# Substitutions in a minibinder against a PD(D/E)XK endonuclease domain

The target was a bacterial PD(D/E)XK endonuclease domain-containing protein.

Target sequence: MNAIDASTMTGAAGEHLVMSRLLSRGYIAALAPQGVPNFDIVVTSVDGTQLCAFQVKTRWDKGSDGGWHMRQKHEELTNPRIFYCFVDLGKHASNAAEIYVIPSPIVANVIRTSHATWLSNPGARGQKRNDSNIRRLLPDYTKLMGPQTPYVAGWLNRYHENWDQIASITQPAPQLEERT

Starting binder: SDEIFEKYEAKMRELQKAHKKEFEALKERGKKDPEAADEVMDEQMELIARIAKEAIKVMGPEDIKALLSSS

The two are predicted to dock like this:
Amino acid sequence: MNAIDASTMTGAAGEHLVMSRLLSRGYIAALAPQGVPNFDIVVTSVDGTQLCAFQVKTRWDKGSDGGWHMRQKHEELTNPRIFYCFVDLGKHASNAAEIYVIPSPIVANVIRTSHATWLSNPGARGQKRNDSNIRRLLPDYTKLMGPQTPYVAGWLNRYHENWDQIASITQPAPQLEERT
Amino acid sequence: SDEIFEKYEAKMRELQKAHKKEFEALKERGKKDPEAADEVMDEQMELIARIAKEAIKVMGPEDIKALLSSS
């Protein structure tokens, strides 16, 4: 196992899990070659009428805030053909994995606005925040953004295994407001 | 069904290797011209999709039908 670290194995596990989901649903899905930025998987339908891509973010549920690591550059990825798959592998390999499928414009807005809120609030001891390229995609933003945020606990539930978004890629997007 | 996916993945690897120069050219264009970044991204998606559509042909019509019925 020379030169392969745990984060590389984690990413590969997530990518292959997403591939399995897509192929089993009848999509033509393929991993992007090494060196292609901004997406890990390309998907098309068998009839060729749909084309999209996925960026996969994978974590283990081990001693973190429940979120995924992101970077400032992801605020700029708003291509409507690109979705994120946020994969939570759980605490142990025997756990069922959870996958959340989220359009890139939504992710860009969430991480941009949550970071802006974090920057504007002093730390617990009154210390001023220093800006950085670090972003977090959280399953619950209540502590960071207050209880009025739309991104409270459970906000990811509407994206859970929501592969039907691929079928609607050529339609207007009114569907996002039906989850209450 | 596992044999079907193995054939598909092997064909994908073969075709991606055969298009290595195209992928390298797209990567270099994106590095040299930041204003072309969105266009390069779309072309990368389209190239990968074209390769995948060719690779799926290693499956017969019944194999493709079985994949579609599972969705």
């Amino acid at each position: 196992m020379n030169a392969i670290d745990a984060s590389t194995m984690t990413g590969a596990a997530g990518e292959h899990l997403v591939m399995s989901r897509l192929l089993s649903r009848g999509y033509i899905a393929a991993l992007a070659p090494q060196g292609v930025p901004n997406f890990d998987i390309v998907v098309t339908s068998v009839d060729g009428t749909q084309l999209c891509a996925f960026q996969v973010k994978t974590r283990w549920d081990k001693g973190s805030d429940g979120g995924w690591h992101m970077r400032q550059k992801h605020e700029e990825l708003t291509n409507p053909r690109i979705f994120y798959c946020f994969v939570d592998l759980g605490k142990h390999a025997s756990n069922a994995a959870e996958i959340y499928v989220i359009p890139s414009p939504i992710v860009a807005n969430v991480i941009r606005t949550s970071h802006a809120t974090w920057l504007s609030n002093p730390g617990a001891r009154g210390q001023k925040r220093n800006d950085s390229n670090i972003r977090r995609l959280l399953p619950d933003y209540t502590k960071l953004m207050g209880p009025q945020t739309p991104y409270v606990a459970g906000w990811l539930n509407r994206y859970h295994e929501n592969w039907d978004q691929i079928a609607s890629i050529t339609q207007p997007a009114p569907q996002l407001e039906e989850r209450t | 069904s596992d044999e079907i996916f193995e054939k598909y993945e092997a064909k994908m690897r073969e075709l991606q290797k055969a298009h290595k120069k195209e992928f390298e050219a797209l990567k270099e264009r994106g590095k040299k011209d930041p204003e072309a970044a969105d266009e390069v991204m779309d072309e990368q998606m389209e190239l990968i999709a074209r390769i995948a559509k060719e690779a799926i042909k290693v499956m017969g019509p019944e194999d493709i039908k079985a994949l579609l019925s599972s969705s």

All structures and binding effects here are computed estimates, untested by experiment.

## 1. Met45Tyr

Met45, on binder helix 2, nestled among target Phe39, Val42, Ala53, Arg81 and Ile82. Computationally, the binder carrying Met45Tyr bound far less favorably than the starting design. No reliable pose emerged, perhaps because this largely hydrophobic pocket could fit a flexible methionine but not a rigid, hydroxyl-bearing ring. Met45 stayed.

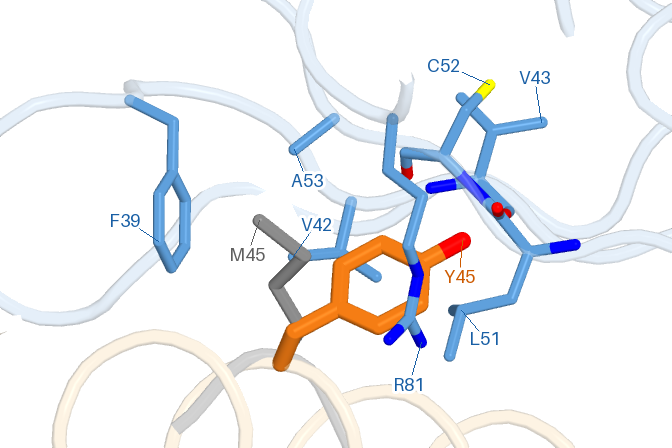
Met45Tyr laid onto the earlier pose, with the old side chain gray, the new one orange, and target residues including Phe39, Val42 and Arg81 blue. In every panel, a dashed line is a polar contact in that particular model; the description keeps to bonds found in a majority of the models.

## 2. Lys53Arg

Lys53, on binder helix 2, rested against target Thr44. In silico, the Lys53Arg mutant's affinity improved, making it the best design so far. Arginine hydrogen-bonded to target Thr44 and also reached Val46 and Gly48, its broad guanidinium group probably suiting this edge of strand and loop. Elsewhere, binder Glu46 gained contact with target Leu51 and a salt bridge to Arg81, while binder Leu68 left target Val46.

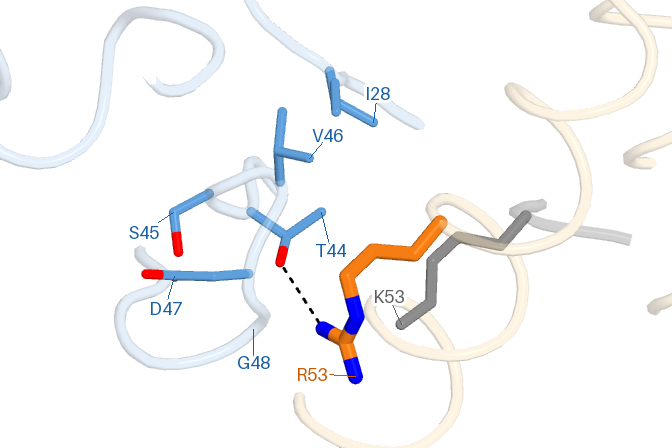
Lys53Arg beside target Thr44, Val46 and Gly48.

## 3. Tyr8Thr + Asp42Ser + Ile56Trp + Leu68Phe

Binder Tyr8, on helix 1, hydrogen-bonded to the backbone of target Ala29. On helix 2, Asp42 bonded to target Asn79 and paired with Arg81, and Ile56 grazed target Ile28. Leu68, on helix 3, met target Gly26.

With all four substitutions introduced, the modeled complex was weaker than that of the best design so far, and none was kept. Trp56 packed against target Ile28 and Phe68 against target Ala173, Pro174 and Gln175, but Thr8 and Ser42 had no lasting partners. The lost polar bonds may have outweighed the new packing, though no substitution was tested alone.

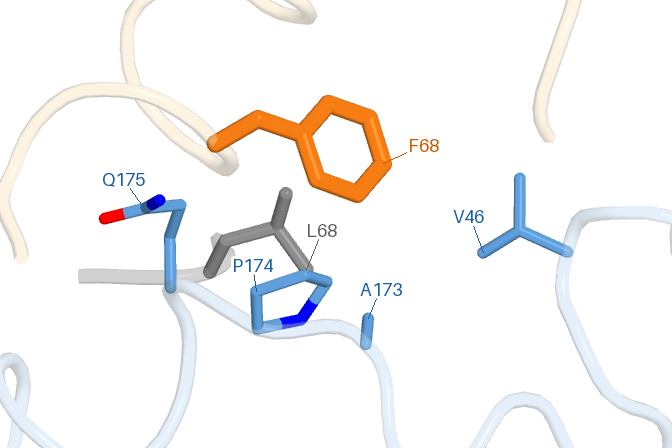
Leu68Phe near target Ala173, Pro174 and Gln175, with the old binder laid onto the new pose.

## 4. Phe5Tyr

Phe5, on binder helix 1, lay against target Leu23. When introduced into this binder, Phe5Tyr improved predicted binding, and the mutant became the best design so far. Tyrosine still touched target Leu23 and now both packed against and hydrogen-bonded to target His16. The hydroxyl probably added a polar anchor without sacrificing the ring's packing. Binder Phe23 also picked up target Val36.

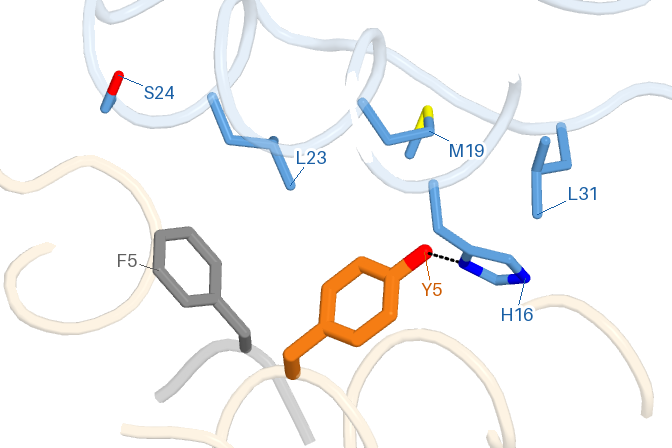
Phe5Tyr with target His16, Met19 and Leu23.

## 5. Ala49Gly

Ala49, on binder helix 2, sat against target Thr44. Modeling Ala49Gly suggested far poorer binding than for the best design so far, so alanine stayed. Glycine only brushed target Gly48 and Leu51, and the binder shifted. Its Tyr5 left target His16 and took over from binder Tyr8 in bonding to the target's Ala29 backbone. In this version of the binder, the methyl group may have helped hold the pose.

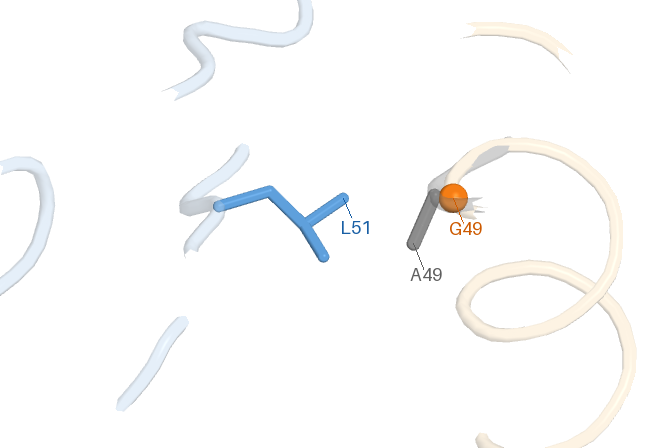
Ala49Gly near target Leu51, with the old binder laid onto the new pose.

## 6. Met45Tyr

Met45Tyr recurred in the updated binder, where Met45 touched target Phe39, Leu51, Ala53 and Ile82. Computationally, this mutant bound far less favorably than the best design so far and was discarded. Again it could not be placed reliably, suggesting that gains elsewhere did not compensate for a poor fit in this pocket.

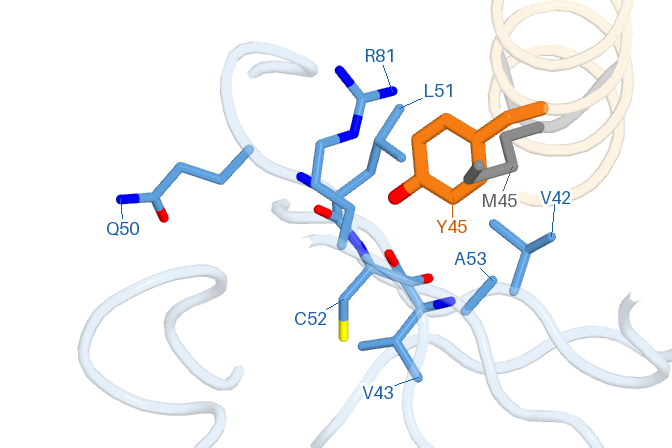
Met45Tyr laid onto the earlier pose, near target Val42, Leu51, Ala53 and Arg81.

## 7. Gln16Arg

Gln16, on binder helix 1, hydrogen-bonded to the backbone of target Leu31 and leaned on Pro33. In silico, the Gln16Arg mutant's affinity was on par with the best design so far. Arginine, also a hydrogen-bond donor, preserved both interactions, although binder Tyr5, Met12 and Phe23 lost some packing. The added charge apparently offered no net benefit, and Gln16 remained.

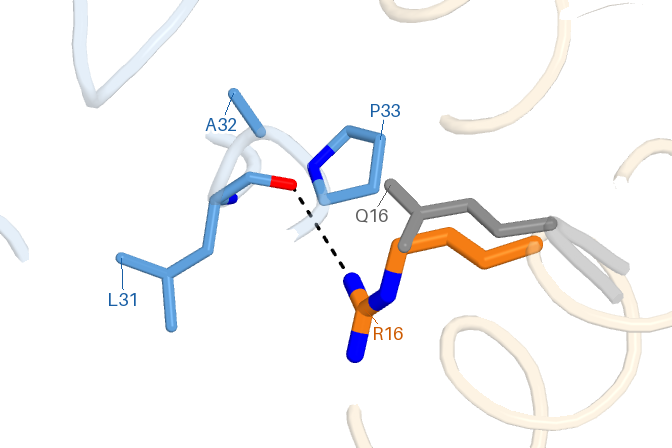
Gln16Arg beside target Leu31, Ala32 and Pro33.

## 8. Gln16His

Gln16His replaced the same binder glutamine, the partner of target Leu31 and Pro33. With it introduced, the predicted complex was about as tight as that of the best design so far. Histidine still touched target Pro33 but lacked the backbone bond, and binder Met12 lost target Ala30. That bond therefore seemed dispensable, though the substitution was not adopted.

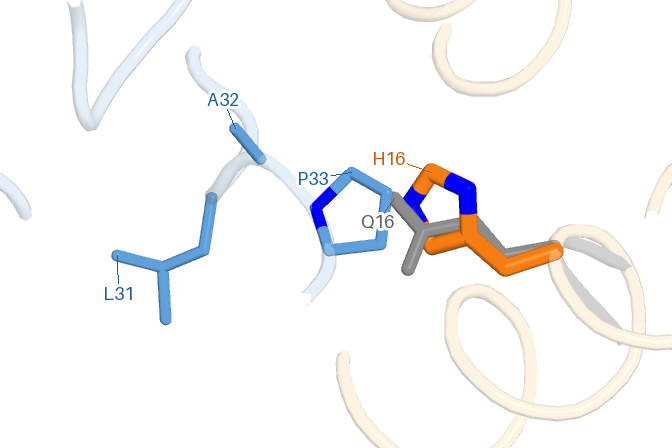
Gln16His beside target Leu31, Ala32 and Pro33.

## 9. Glu9Met + Asp42Phe + Ser69Thr + Ser70Gly

Glu9, on binder helix 1, skimmed target Met19 and Leu31, while binder Asp42 hydrogen-bonded to target Asn79. Near the binder's C terminus, Ser69 grazed target Leu23 and Ser24, and Ser70 only the latter.

When introduced together, these substitutions improved predicted binding, and all four entered the best design so far. Met9 packed against target Leu31, Phe42 lay against target Leu51 and Arg81, and binder Glu46 gained a hydrogen bond to target Gln171. Thr69 and Gly70 made little or no contact, and binder Ile64 lost target Leu176. Replacing carboxylates with nonpolar groups beside target leucines plausibly helped, but the credit could not be divided.

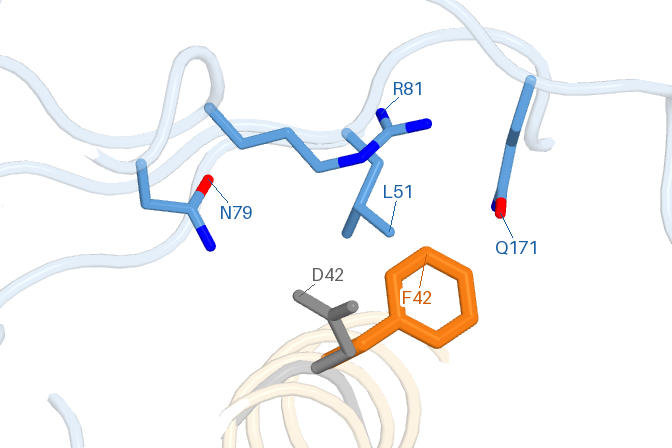
Asp42Phe with target Leu51, Asn79, Arg81 and Gln171.

## 10. Ala49Gly

Binder Ala49 still rested on target Thr44 when Ala49Gly came up again. Modeling suggested essentially unchanged binding relative to the best design so far, and alanine was retained. Glycine lightly touched target Val42 and Thr44, and nearby contacts rearranged, but binder Tyr5 and Tyr8 kept their bonds. The substitutions from mutant 9 may have made the pose less dependent on this methyl group. A substitution's effect can depend on the rest of the sequence.

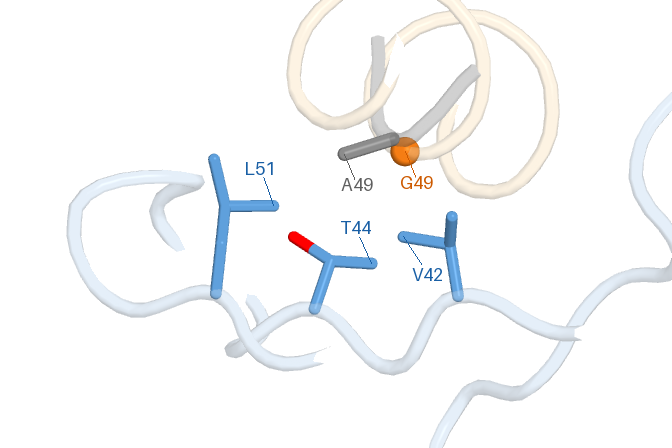
Ala49Gly with target Val42, Thr44 and Leu51.

## 11. Tyr5Asn

Binder Tyr5 hydrogen-bonded to target His16 and packed along His16, Met19 and Leu23. Computationally, the binder carrying Tyr5Asn bound less favorably than the best design so far and was dropped. Asn5 made no stable contact, although binder Met9 gained target Met19. Asparagine can form hydrogen bonds, but it probably lacked the reach and surface to engage this target helix.

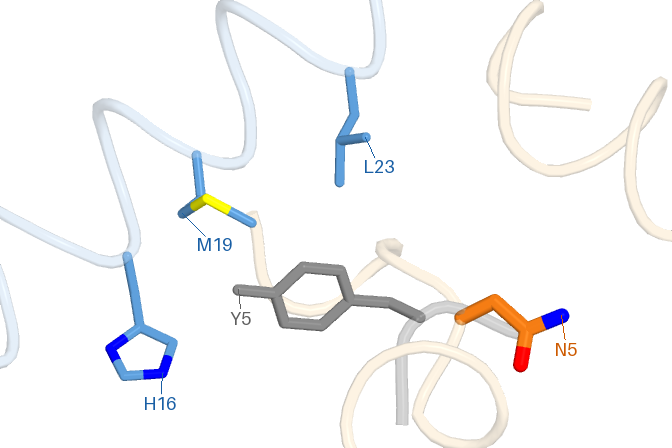
Tyr5Asn with target His16, Met19 and Leu23.

## 12. Lys27Phe

Lys27, on binder helix 1, had no consistent target partner. In silico, the Lys27Phe mutant's affinity roughly matched the best design so far, so lysine stayed. The ring only skimmed target Gly35 and Pro37, while binder Gln44 lost target Val36. This position was probably too peripheral to bury a hydrophobic group.

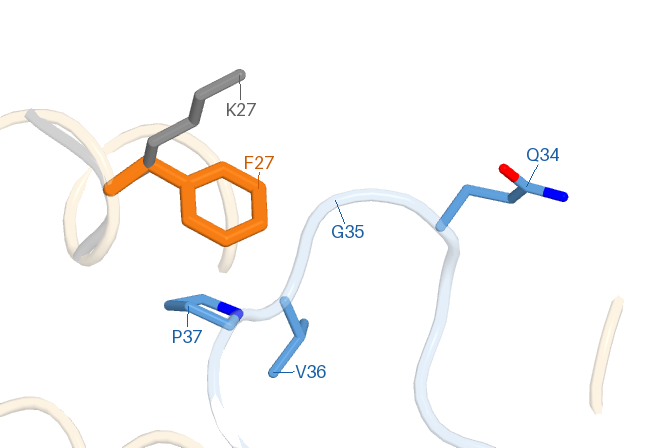
Lys27Phe near target Gly35, Val36 and Pro37.

## 13. Phe42Met

Binder Phe42 lay against target Leu51 and Arg81. With Phe42Met introduced, the modeled complex was about as tight as before, and Phe42 was kept. Methionine held only target Arg81, binder Met45 gained target Cys52, and binder Glu46 lost its bond to target Gln171. An aromatic ring thus appeared optional here.

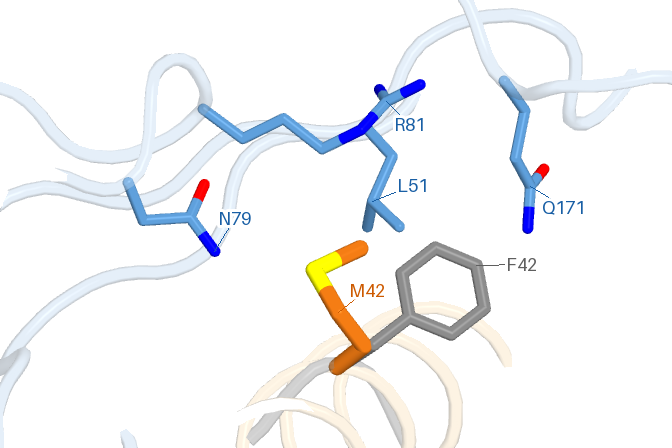
Phe42Met with target Leu51, Arg81 and Gln171.

## 14. Tyr5Phe + Gln44Tyr + Arg53Lys + Leu68Ala

Binder Tyr5 and Arg53 hydrogen-bonded to target His16 and Thr44, respectively. Gln44, on binder helix 2, touched target Val36, and binder Leu68 met target Leu23 and Gly26.

When introduced into the best design so far, these substitutions impaired predicted binding and were rejected. Tyr44 spread across target Val36, Pro37 and Phe39, but Phe5 kept only target Leu23, Lys53 merely packed against target Thr44, and Ala68 made only glancing contacts. Reversing the gains of mutants 2 and 4 likely contributed, while the effects of the other two substitutions remained unresolved.

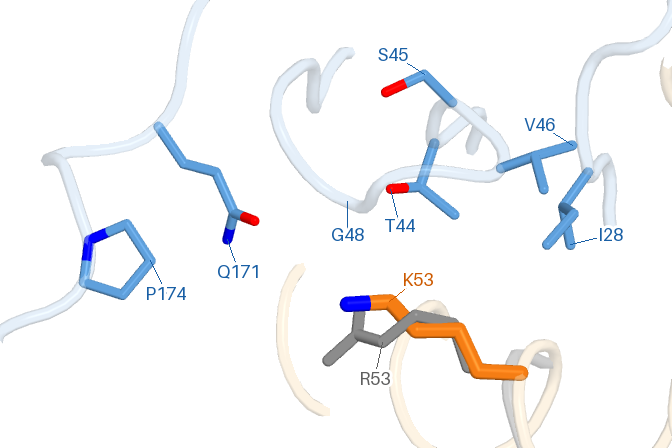
Arg53Lys beside target Thr44, Val46 and Gly48.

## 15. Tyr5Pro + Met12Glu + Phe42Trp + Leu67Phe

On binder helix 1, Tyr5 engaged target His16, Met19 and Leu23, and Met12 covered target Ala30. Binder Phe42 met target Leu51 and Arg81, while Leu67, on helix 3, touched target Leu23.

Modeling this mutant suggested poorer binding than for the best design so far, and it was set aside. Pro5 had no lasting contact. Glu12 and Trp42 kept their predecessors' partners, and Phe67 added target Tyr27 and Ile28. Losing the tyrosine was a likely cause, as in mutant 11, but proline's poor fit in helices or the new charge beside target Ala30 could also have mattered.

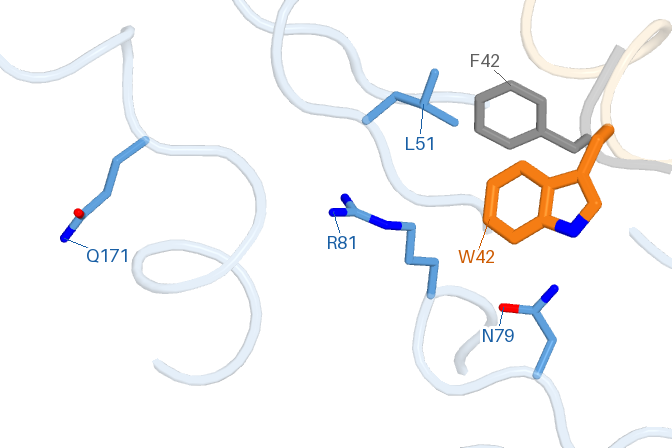
Phe42Trp with target Leu51, Asn79 and Arg81.

## 16. Lys65Glu

Lys65, on binder helix 3, made no persistent target contact. Computationally, the binder carrying Lys65Glu bound comparably to the best design so far. Glutamate found no partner either, which probably explained why reversing the charge mattered so little. Lys65 stayed.

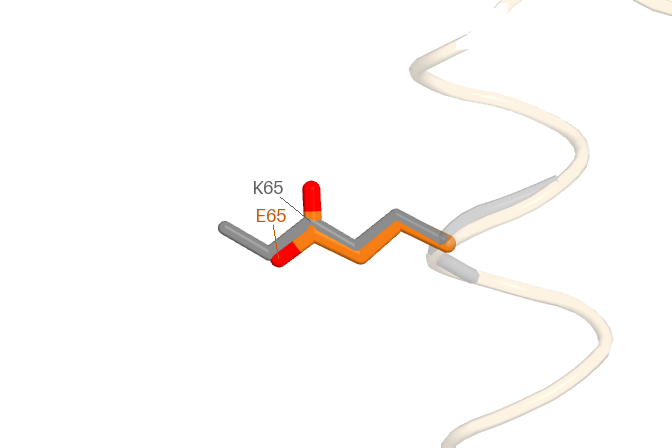
Lys65Glu, with no target residue close enough to be drawn.

## What the target wants from a binder

The best design overall was mutant 9, carrying Phe5Tyr + Glu9Met + Asp42Phe + Lys53Arg + Ser69Thr + Ser70Gly. Its interface was confidently modeled, and its predicted binding was far better than the starting design's.

Final sequence: SDEIYEKYMAKMRELQKAHKKEFEALKERGKKDPEAADEVMFEQMELIARIAREAIKVMGPEDIKALLTGS

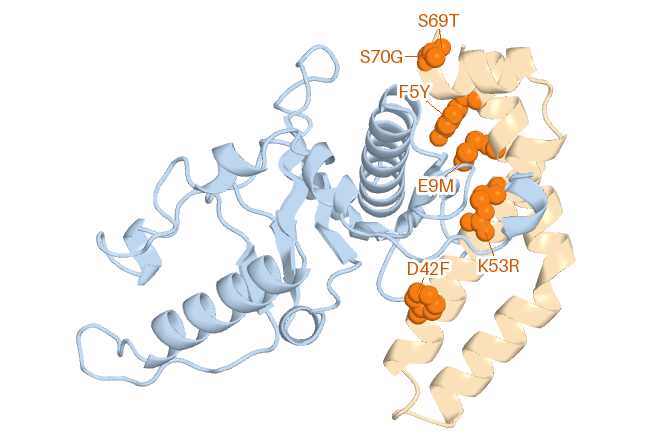
The final complex, with the target pale blue, the binder pale orange and the side chains that differ from the start as orange spheres.

The predictions favored side chains that both packed and hydrogen-bonded at two binder positions: tyrosine at 5, facing target His16, and arginine at 53, facing target Thr44. They preferred methionine to tyrosine at 45, in the pocket around target Phe39 and Ile82. Nonpolar residues at 9 and 42 were favored as part of a group, with phenylalanine and methionine comparable at 42.

The modeled interface also rested on binder Tyr8 bonding to the backbone of target Ala29, and on hydrophobic packing by binder Met12, Phe23, Met41, Ile48, Ile56, Leu67 and Leu68, though none of these was varied alone.

The predictions argued against tyrosine at binder position 45 and against giving up the ring or hydroxyl at 5. Alanine was safer than glycine at 49, and the substitutions tried at 16, 27 and 65 offered no predicted gain.